Interviewer: An arginine sits on a helix of our target, ferritin, beside a patch of methionines and aromatic rings.

The target sequence is: MSNELTQKLNEQFNFEIESAYIYMAMAAYVDDLGMKGFNHFFVEQAKEEMEHARAFYDFISEMDKTPVYEGIPKPEKEYGNFEDTFRAALDHEKEVTRRIKEIYKLAIEVGCLDTQQFLNKFIEEQREEEETFRDLVQELERIKENWGGLYILDGKLAHR

The starting minibinder is: NDDEDGPNSPAQRAKDREMIAFLMLHARGLLAPETAEKLSVRLAKAKNFEEGVRLFFGVKAAVQ

A model of the two together, with the target as the first chain:
Amino acid sequence: MSNELTQKLNEQFNFEIESAYIYMAMAAYVDDLGMKGFNHFFVEQAKEEMEHARAFYDFISEMDKTPVYEGIPKPEKEYGNFEDTFRAALDHEKEVTRRIKEIYKLAIEVGCLDTQQFLNKFIEEQREEEETFRDLVQELERIKENWGGLYILDGKLAHR
Amino acid sequence: NDDEDGPNSPAQRAKDREMIAFLMLHARGLLAPETAEKLSVRLAKAKNFEEGVRLFFGVKAAVQ
Repeated sequence: MSNELTQKLNEQFNFEIESAYIYMAMAAYVDDLGMKGFNHFFVEQAKEEMEHARAFYDFISEMDKTPVYEGIPKPEKEYGNFEDTFRAALDHEKEVTRRIKEIYKLAIEVGCLDTQQFLNKFIEEQREEEETFRDLVQELERIKENWGGLYILDGKLAHR
Repeated sequence: NDDEDGPNSPAQRAKDREMIAFLMLHARGLLAPETAEKLSVRLAKAKNFEEGVRLFFGVKAAVQ
């Protein structure tokens, strides 16, 4: 596996941990707003990102390279309101998608079939993640400040 | 009902223990040795992966 491809995969390994930290910050923010279901949703997202970090860690190791830990930046503490929090999450997922596709293009260029096969599941998952957050943003746009609607959505998110 | 895919299933508990072990690995890679050791002791006592993640990122445990 080329050094450039290894570096990009390692950057993604660390970015998955950063993603988990971002979702935990969002979980804390919505908990302060009093919505336990929204909190649960973001905690489950953070757990998923840690599973993704493990997958990247394991893949790098399987390709006979050594995963390298990099510093993880502090996330934002405040996100405005429920809608703005989910817009930030959607924007973050779009950045994850961009990074994954950049690595995929490099894997094609250097002829690494193992990396392409590994990333296929993440490309599919990112399509689903972006759709999920897009739909939630649209729901929150329609709900606005209607606490009845927010409470119903909170109940839905509590069952993720 | 503790089926194979339930939150208390043997398979889920095994997966949770694996993920908690991975959190300990990440702690050793990201943090100073003494801090990573203290966090690892707490992670070893986590009852599930969610509690592990909350401990790892230094956030309040879920209100029961």

How do they meet?

Designer: The binder's first and third helices lie against ferritin's helices and a neighbouring loop. All structures and binding effects here are computed predictions, not measurements. Each candidate is compared with the baseline, the best design so far.

Interviewer: Does the binder mutation K15Y, in helix 1, weaken or strengthen binding?

Designer: It strengthens predicted binding and joins the baseline. Lysine forms a salt bridge with target E51, whereas tyrosine both hydrogen-bonds to it and rests against it. The added packing probably helps.

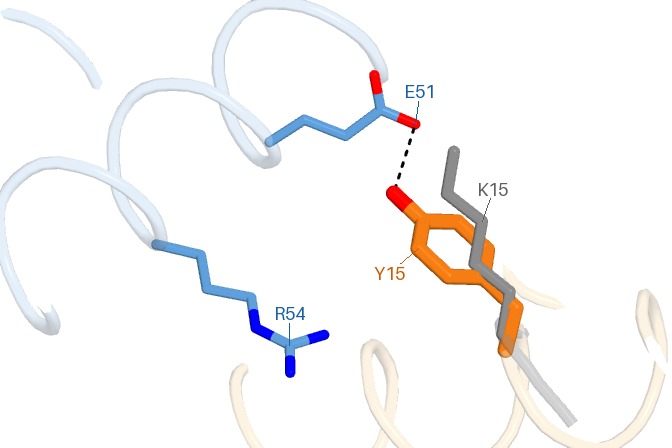
K15Y beside target E51 and R54, with the old side chain gray, the new one orange and target residues blue. Throughout, dashed lines are the polar contacts of just the one model drawn; some don't hold up in repeat predictions, and the text doesn't count them.

Interviewer: Is L25E, further along that helix, better, worse or a tie?

Designer: Far worse, by prediction. Leucine leans on target Y57. Glutamate hydrogen-bonds to it instead, but binder H26 loses its contact with target F13 and its hydrogen bond to target Y69. Charge seems a poor substitute for nonpolar contact here.

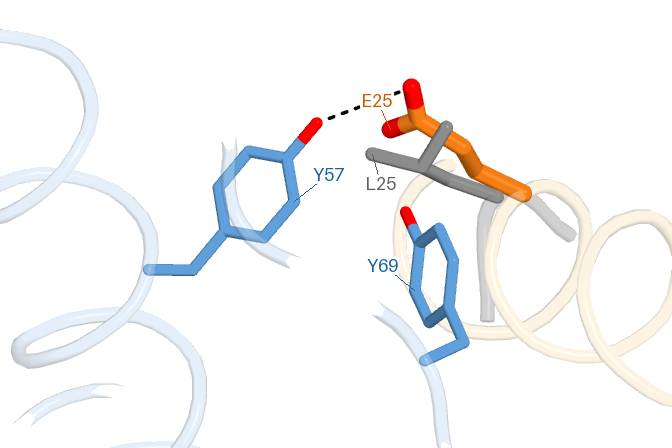
L25E with target Y57 and Y69.

Interviewer: What happens to binding with L30A?

Designer: Predicted binding falls sharply. This helix 1 leucine nestles among target I17, Y69 and I72, while alanine only grazes Y69 and E70. It is probably too short to fill the space.

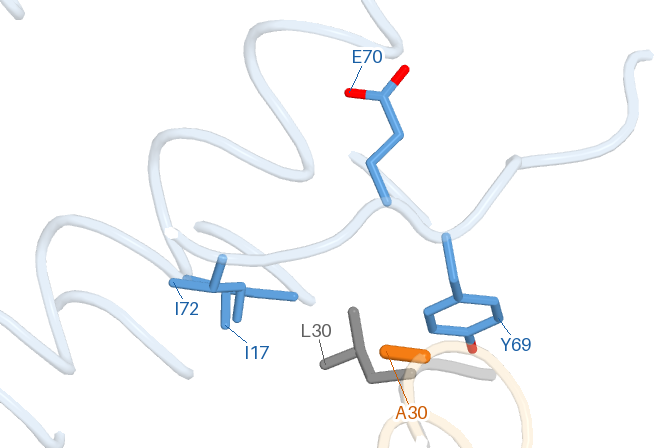
L30A with target I17, Y69, E70 and I72.

Interviewer: Does V63K, in helix 3, strengthen binding or weaken it?

Designer: It greatly weakens modelled binding. Valine touches target Y21, whereas lysine merely brushes target K36. Losing a nonpolar contact and approaching another positive charge may both cost something.

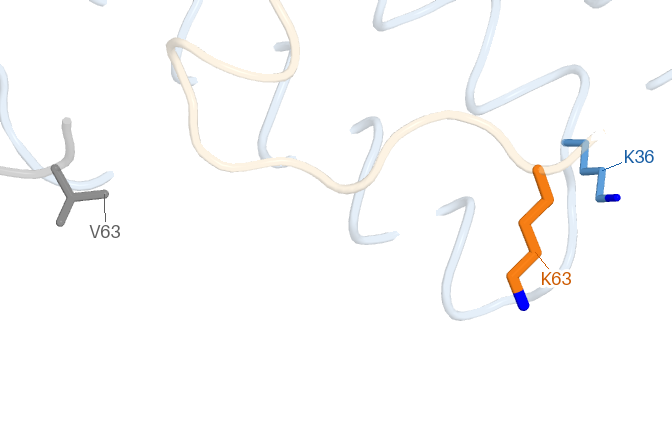
V63K near target K36, with the old binder laid onto the new pose.

Interviewer: How would you rate E18Y, in helix 1?

Designer: Far worse, as computed. Glutamate forms a salt bridge with ferritin's arginine, R54. With tyrosine, the binder has no reliable placement, which suggests the charge pair helps position it.

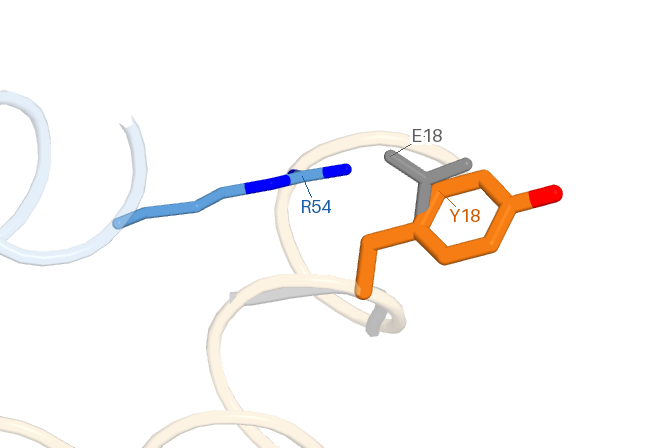
E18Y near target R54, with the candidate laid onto the baseline's pose.

Interviewer: Suppose Y15W goes in. What does binding do?

Designer: It is predicted to drop steeply. Tryptophan still lies against target E51 but lacks tyrosine's hydrogen bond. The binder shifts, and its E18 loses the bridge to target R54. The larger ring may not fit the original arrangement.

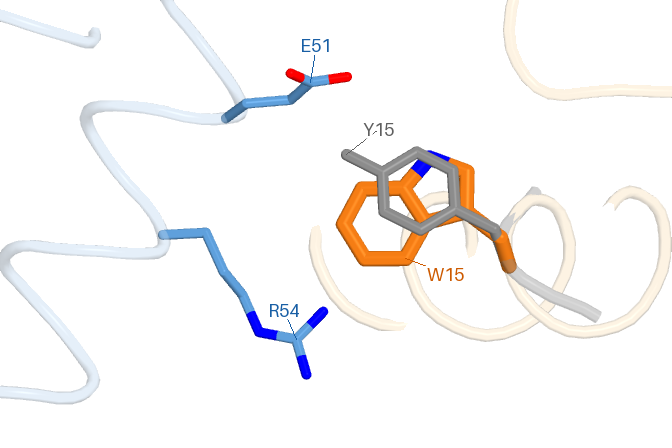
Y15W with target E51 and R54.

Interviewer: Is binding weaker or stronger with R54F, at the binder's own arginine in helix 3?

Designer: Neither; the prediction is about level, so the baseline stands. Phenylalanine gives up a hydrogen bond to target N39, keeps target V43 and reaches target M24. Gains and losses, here and elsewhere, appear to cancel.

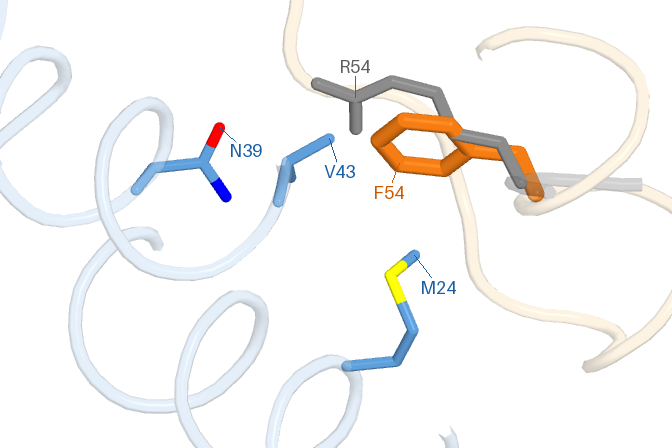
Binder R54F with target M24, N39 and V43.

Interviewer: Better, worse or tied for L25D?

Designer: Predicted to be far worse, with no dependable pose. As with glutamate, an acid replaces the leucine against target Y57, reinforcing the idea that this ring prefers a nonpolar neighbour.

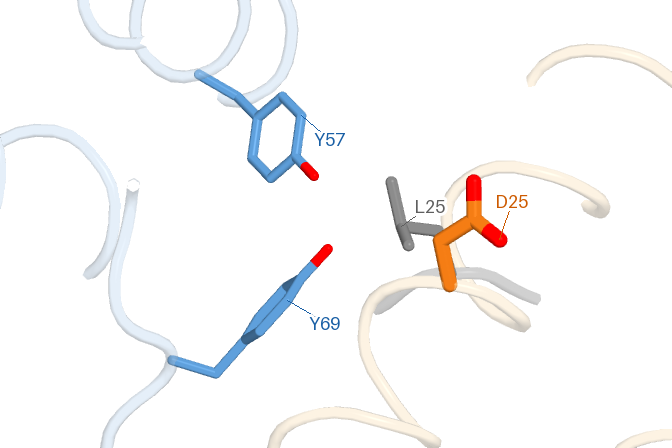
L25D with target Y57 and Y69.

Interviewer: How does binding respond to V53M, in helix 3?

Designer: Computed binding decreases greatly. Valine contacts target M24 and K47, and methionine adds A46 and M50. However, binder E50 loses target K47, and binder R54 loses target V43. The longer side chain may displace its neighbours.

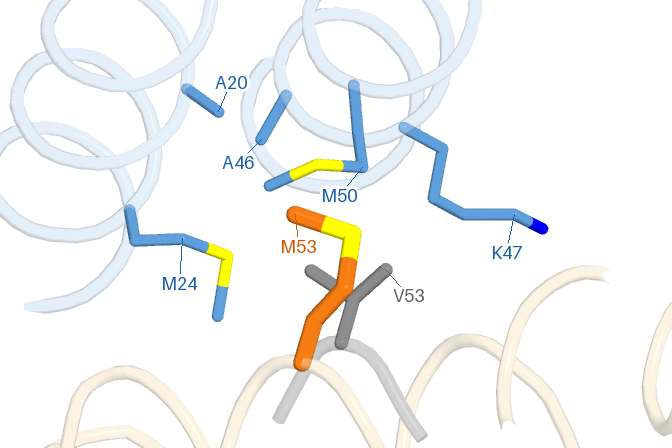
V53M with target A20, M24, A46, K47 and M50.

Interviewer: Does L30F weaken or strengthen the interaction?

Designer: It weakens it severely in the prediction. Phenylalanine retains leucine's contacts with target I17, Y69 and I72 and adds E70, so the contacts alone don't explain this. Leucine's shape may matter.

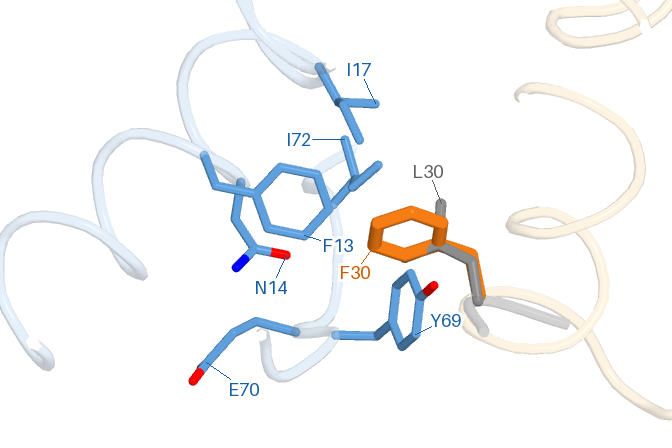
L30F with target F13, N14, I17, Y69, E70 and I72.

Interviewer: What is the verdict on E50Q, in helix 3?

Designer: Far worse, as modelled. Glutamate lies against target V43 and K47, near the like charge of E44. Glutamine keeps those contacts and hydrogen-bonds to E44, which looks attractive. Yet the pose moves, and binder Y15 no longer rests against target E51. Perhaps the negative charge is useful beside target K47.

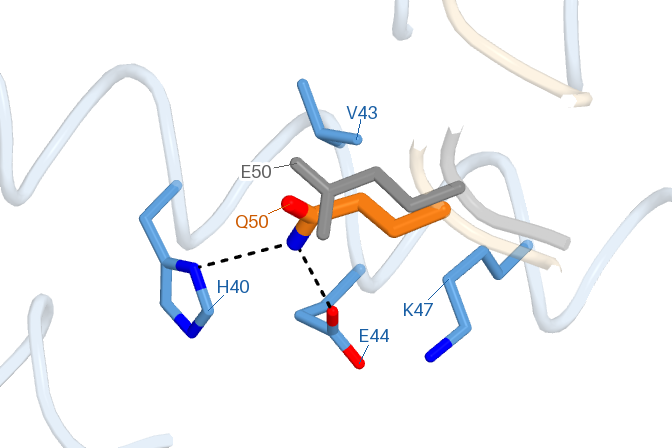
E50Q with target H40, V43, E44 and K47.

Interviewer: If F57D goes into the same helix, what happens to binding?

Designer: Predicted binding plunges. Phenylalanine sits in a nonpolar patch formed by target I17, A20, Y21, M24 and M50. With aspartate, the binder's position becomes uncertain. Burying a small charged group where that ring fits is likely to be costly.

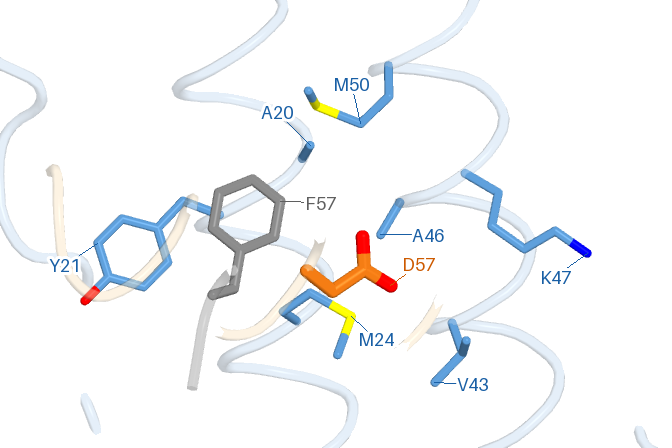
F57D with target A20, Y21, M24 and M50, with the candidate laid onto the baseline's pose.

Interviewer: Does M19L, in helix 1, strengthen or weaken binding?

Designer: It is expected to weaken it greatly. Methionine lies across target E51 and R54, while the leucine candidate finds no convincing placement. A flexible, unbranched chain may fit better along those side chains.

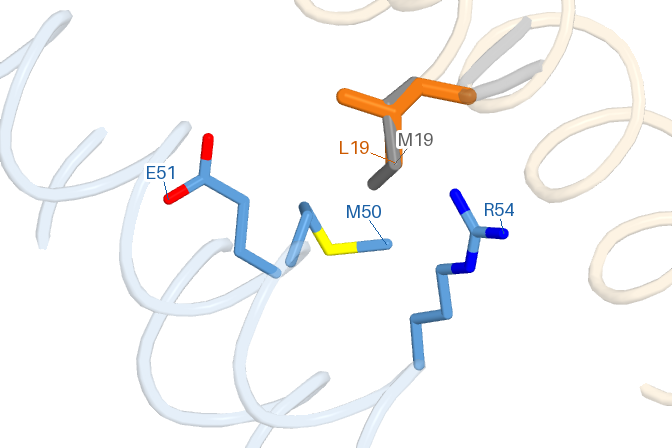
M19L near target M50, E51 and R54, with the candidate laid onto the baseline's pose.

Interviewer: Is E50D better, worse or a tie?

Designer: Roughly a tie in the prediction, so the baseline keeps glutamate. The shorter aspartate loses touch with target V43 and remains near target E44, but forms a salt bridge with target K47. Set beside the glutamine result, this suggests charge matters more than length here.

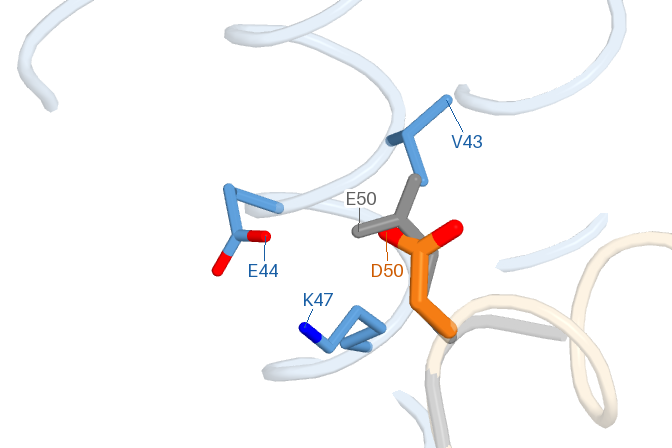
E50D with target V43, E44 and K47.

Interviewer: What does F57Q do to binding?

Designer: Modelled binding drops sharply. Glutamine replaces the ring in the target's nonpolar patch, and again no trustworthy pose emerges. Since glutamine is neutral, aspartate's charge is probably not the whole problem; the patch seems to need hydrophobic bulk.

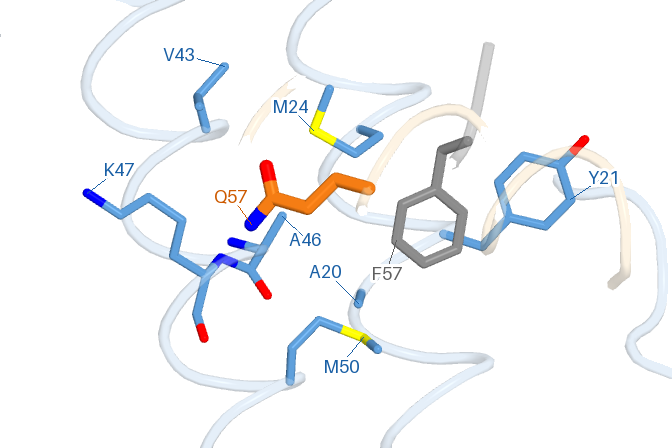
F57Q with target A20, Y21, M24 and M50, with the candidate laid onto the baseline's pose.

Interviewer: Is binding stronger or weaker with L30S?

Designer: Much weaker, as computed. Serine gives up leucine's hold on target I17, Y69 and I72 and makes no lasting contact of its own. As with alanine, binder H26 also loses target F13 and its hydrogen bond to target Y69, so leucine may steady this whole stretch of helix.

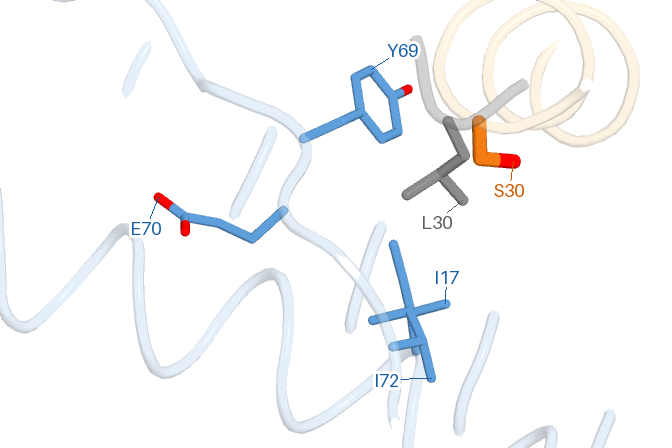
L30S with target I17, Y69, E70 and I72.

Interviewer: How would you rate the binder mutation R54W?

Designer: Worse, by prediction. Tryptophan keeps target V43 and adds M24 and A27, but loses arginine's hydrogen bond to target N39, while binder V53 parts from target K47. Phenylalanine makes a similar trade and ties, so the larger ring may be harder to accommodate.

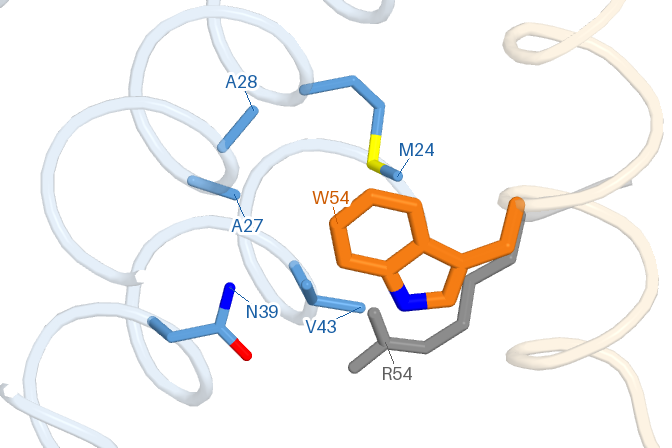
Binder R54W with target M24, A27, A28, N39 and V43.

Interviewer: Suppose K60L goes into helix 3. What happens to binding?

Designer: Predicted binding increases, and the mutation joins the baseline. Lysine has no consistent partner on the target, whereas leucine settles against target Y21. Binder Q64 also comes to rest on Y21, hydrogen-bonding to it and to the backbone of target I72. These gains apparently outweigh binder V53 losing target K47.

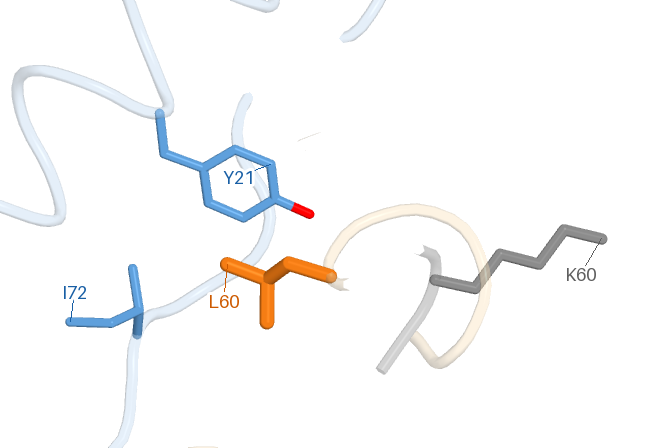
K60L with target Y21 and I72.

Interviewer: Which design comes out best overall?

Designer: The one carrying K15Y and K60L. Its predicted binding is far better than the starting design's, and its interface is modelled with confidence.

Its sequence is: NDDEDGPNSPAQRAYDREMIAFLMLHARGLLAPETAEKLSVRLAKAKNFEEGVRLFFGVLAAVQ

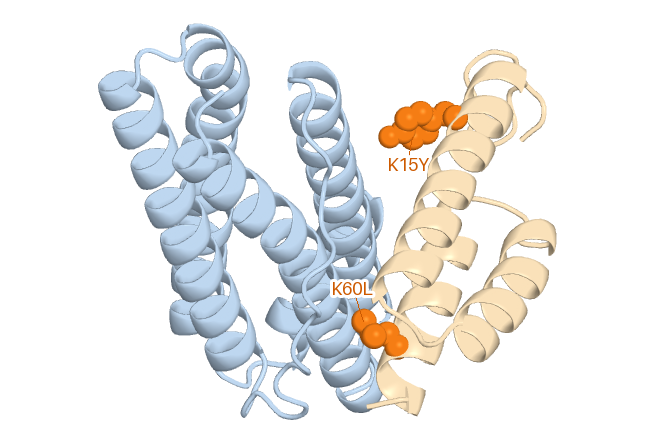
The whole final complex, with ferritin pale blue, the binder pale orange and the K15Y and K60L side chains as orange spheres.

Interviewer: So what does this target want from a binder?

Designer: The predictions favor closely fitted nonpolar side chains, supported by a few polar contacts. On binder helix 3, that means an aromatic F57 in the patch around target M24 and M50, a compact V53, and nonpolar L60 and V63 toward target Y21. On helix 1, it means L30 among target I17, Y69 and I72, L25 against target Y57, and a flexible M19. Binder F22 and H26 also line the interface, though no candidate tests them.

Among polar contacts, the predictions favor binder Y15 with target E51, binder E18 with target R54, and an acid at binder position 50 near target K47. Binder position 54 accepts arginine or phenylalanine. They argue against putting polar groups at the nonpolar contacts, shrinking binder L30, or adding bulk just to gain contacts, as in L30F, V53M and R54W.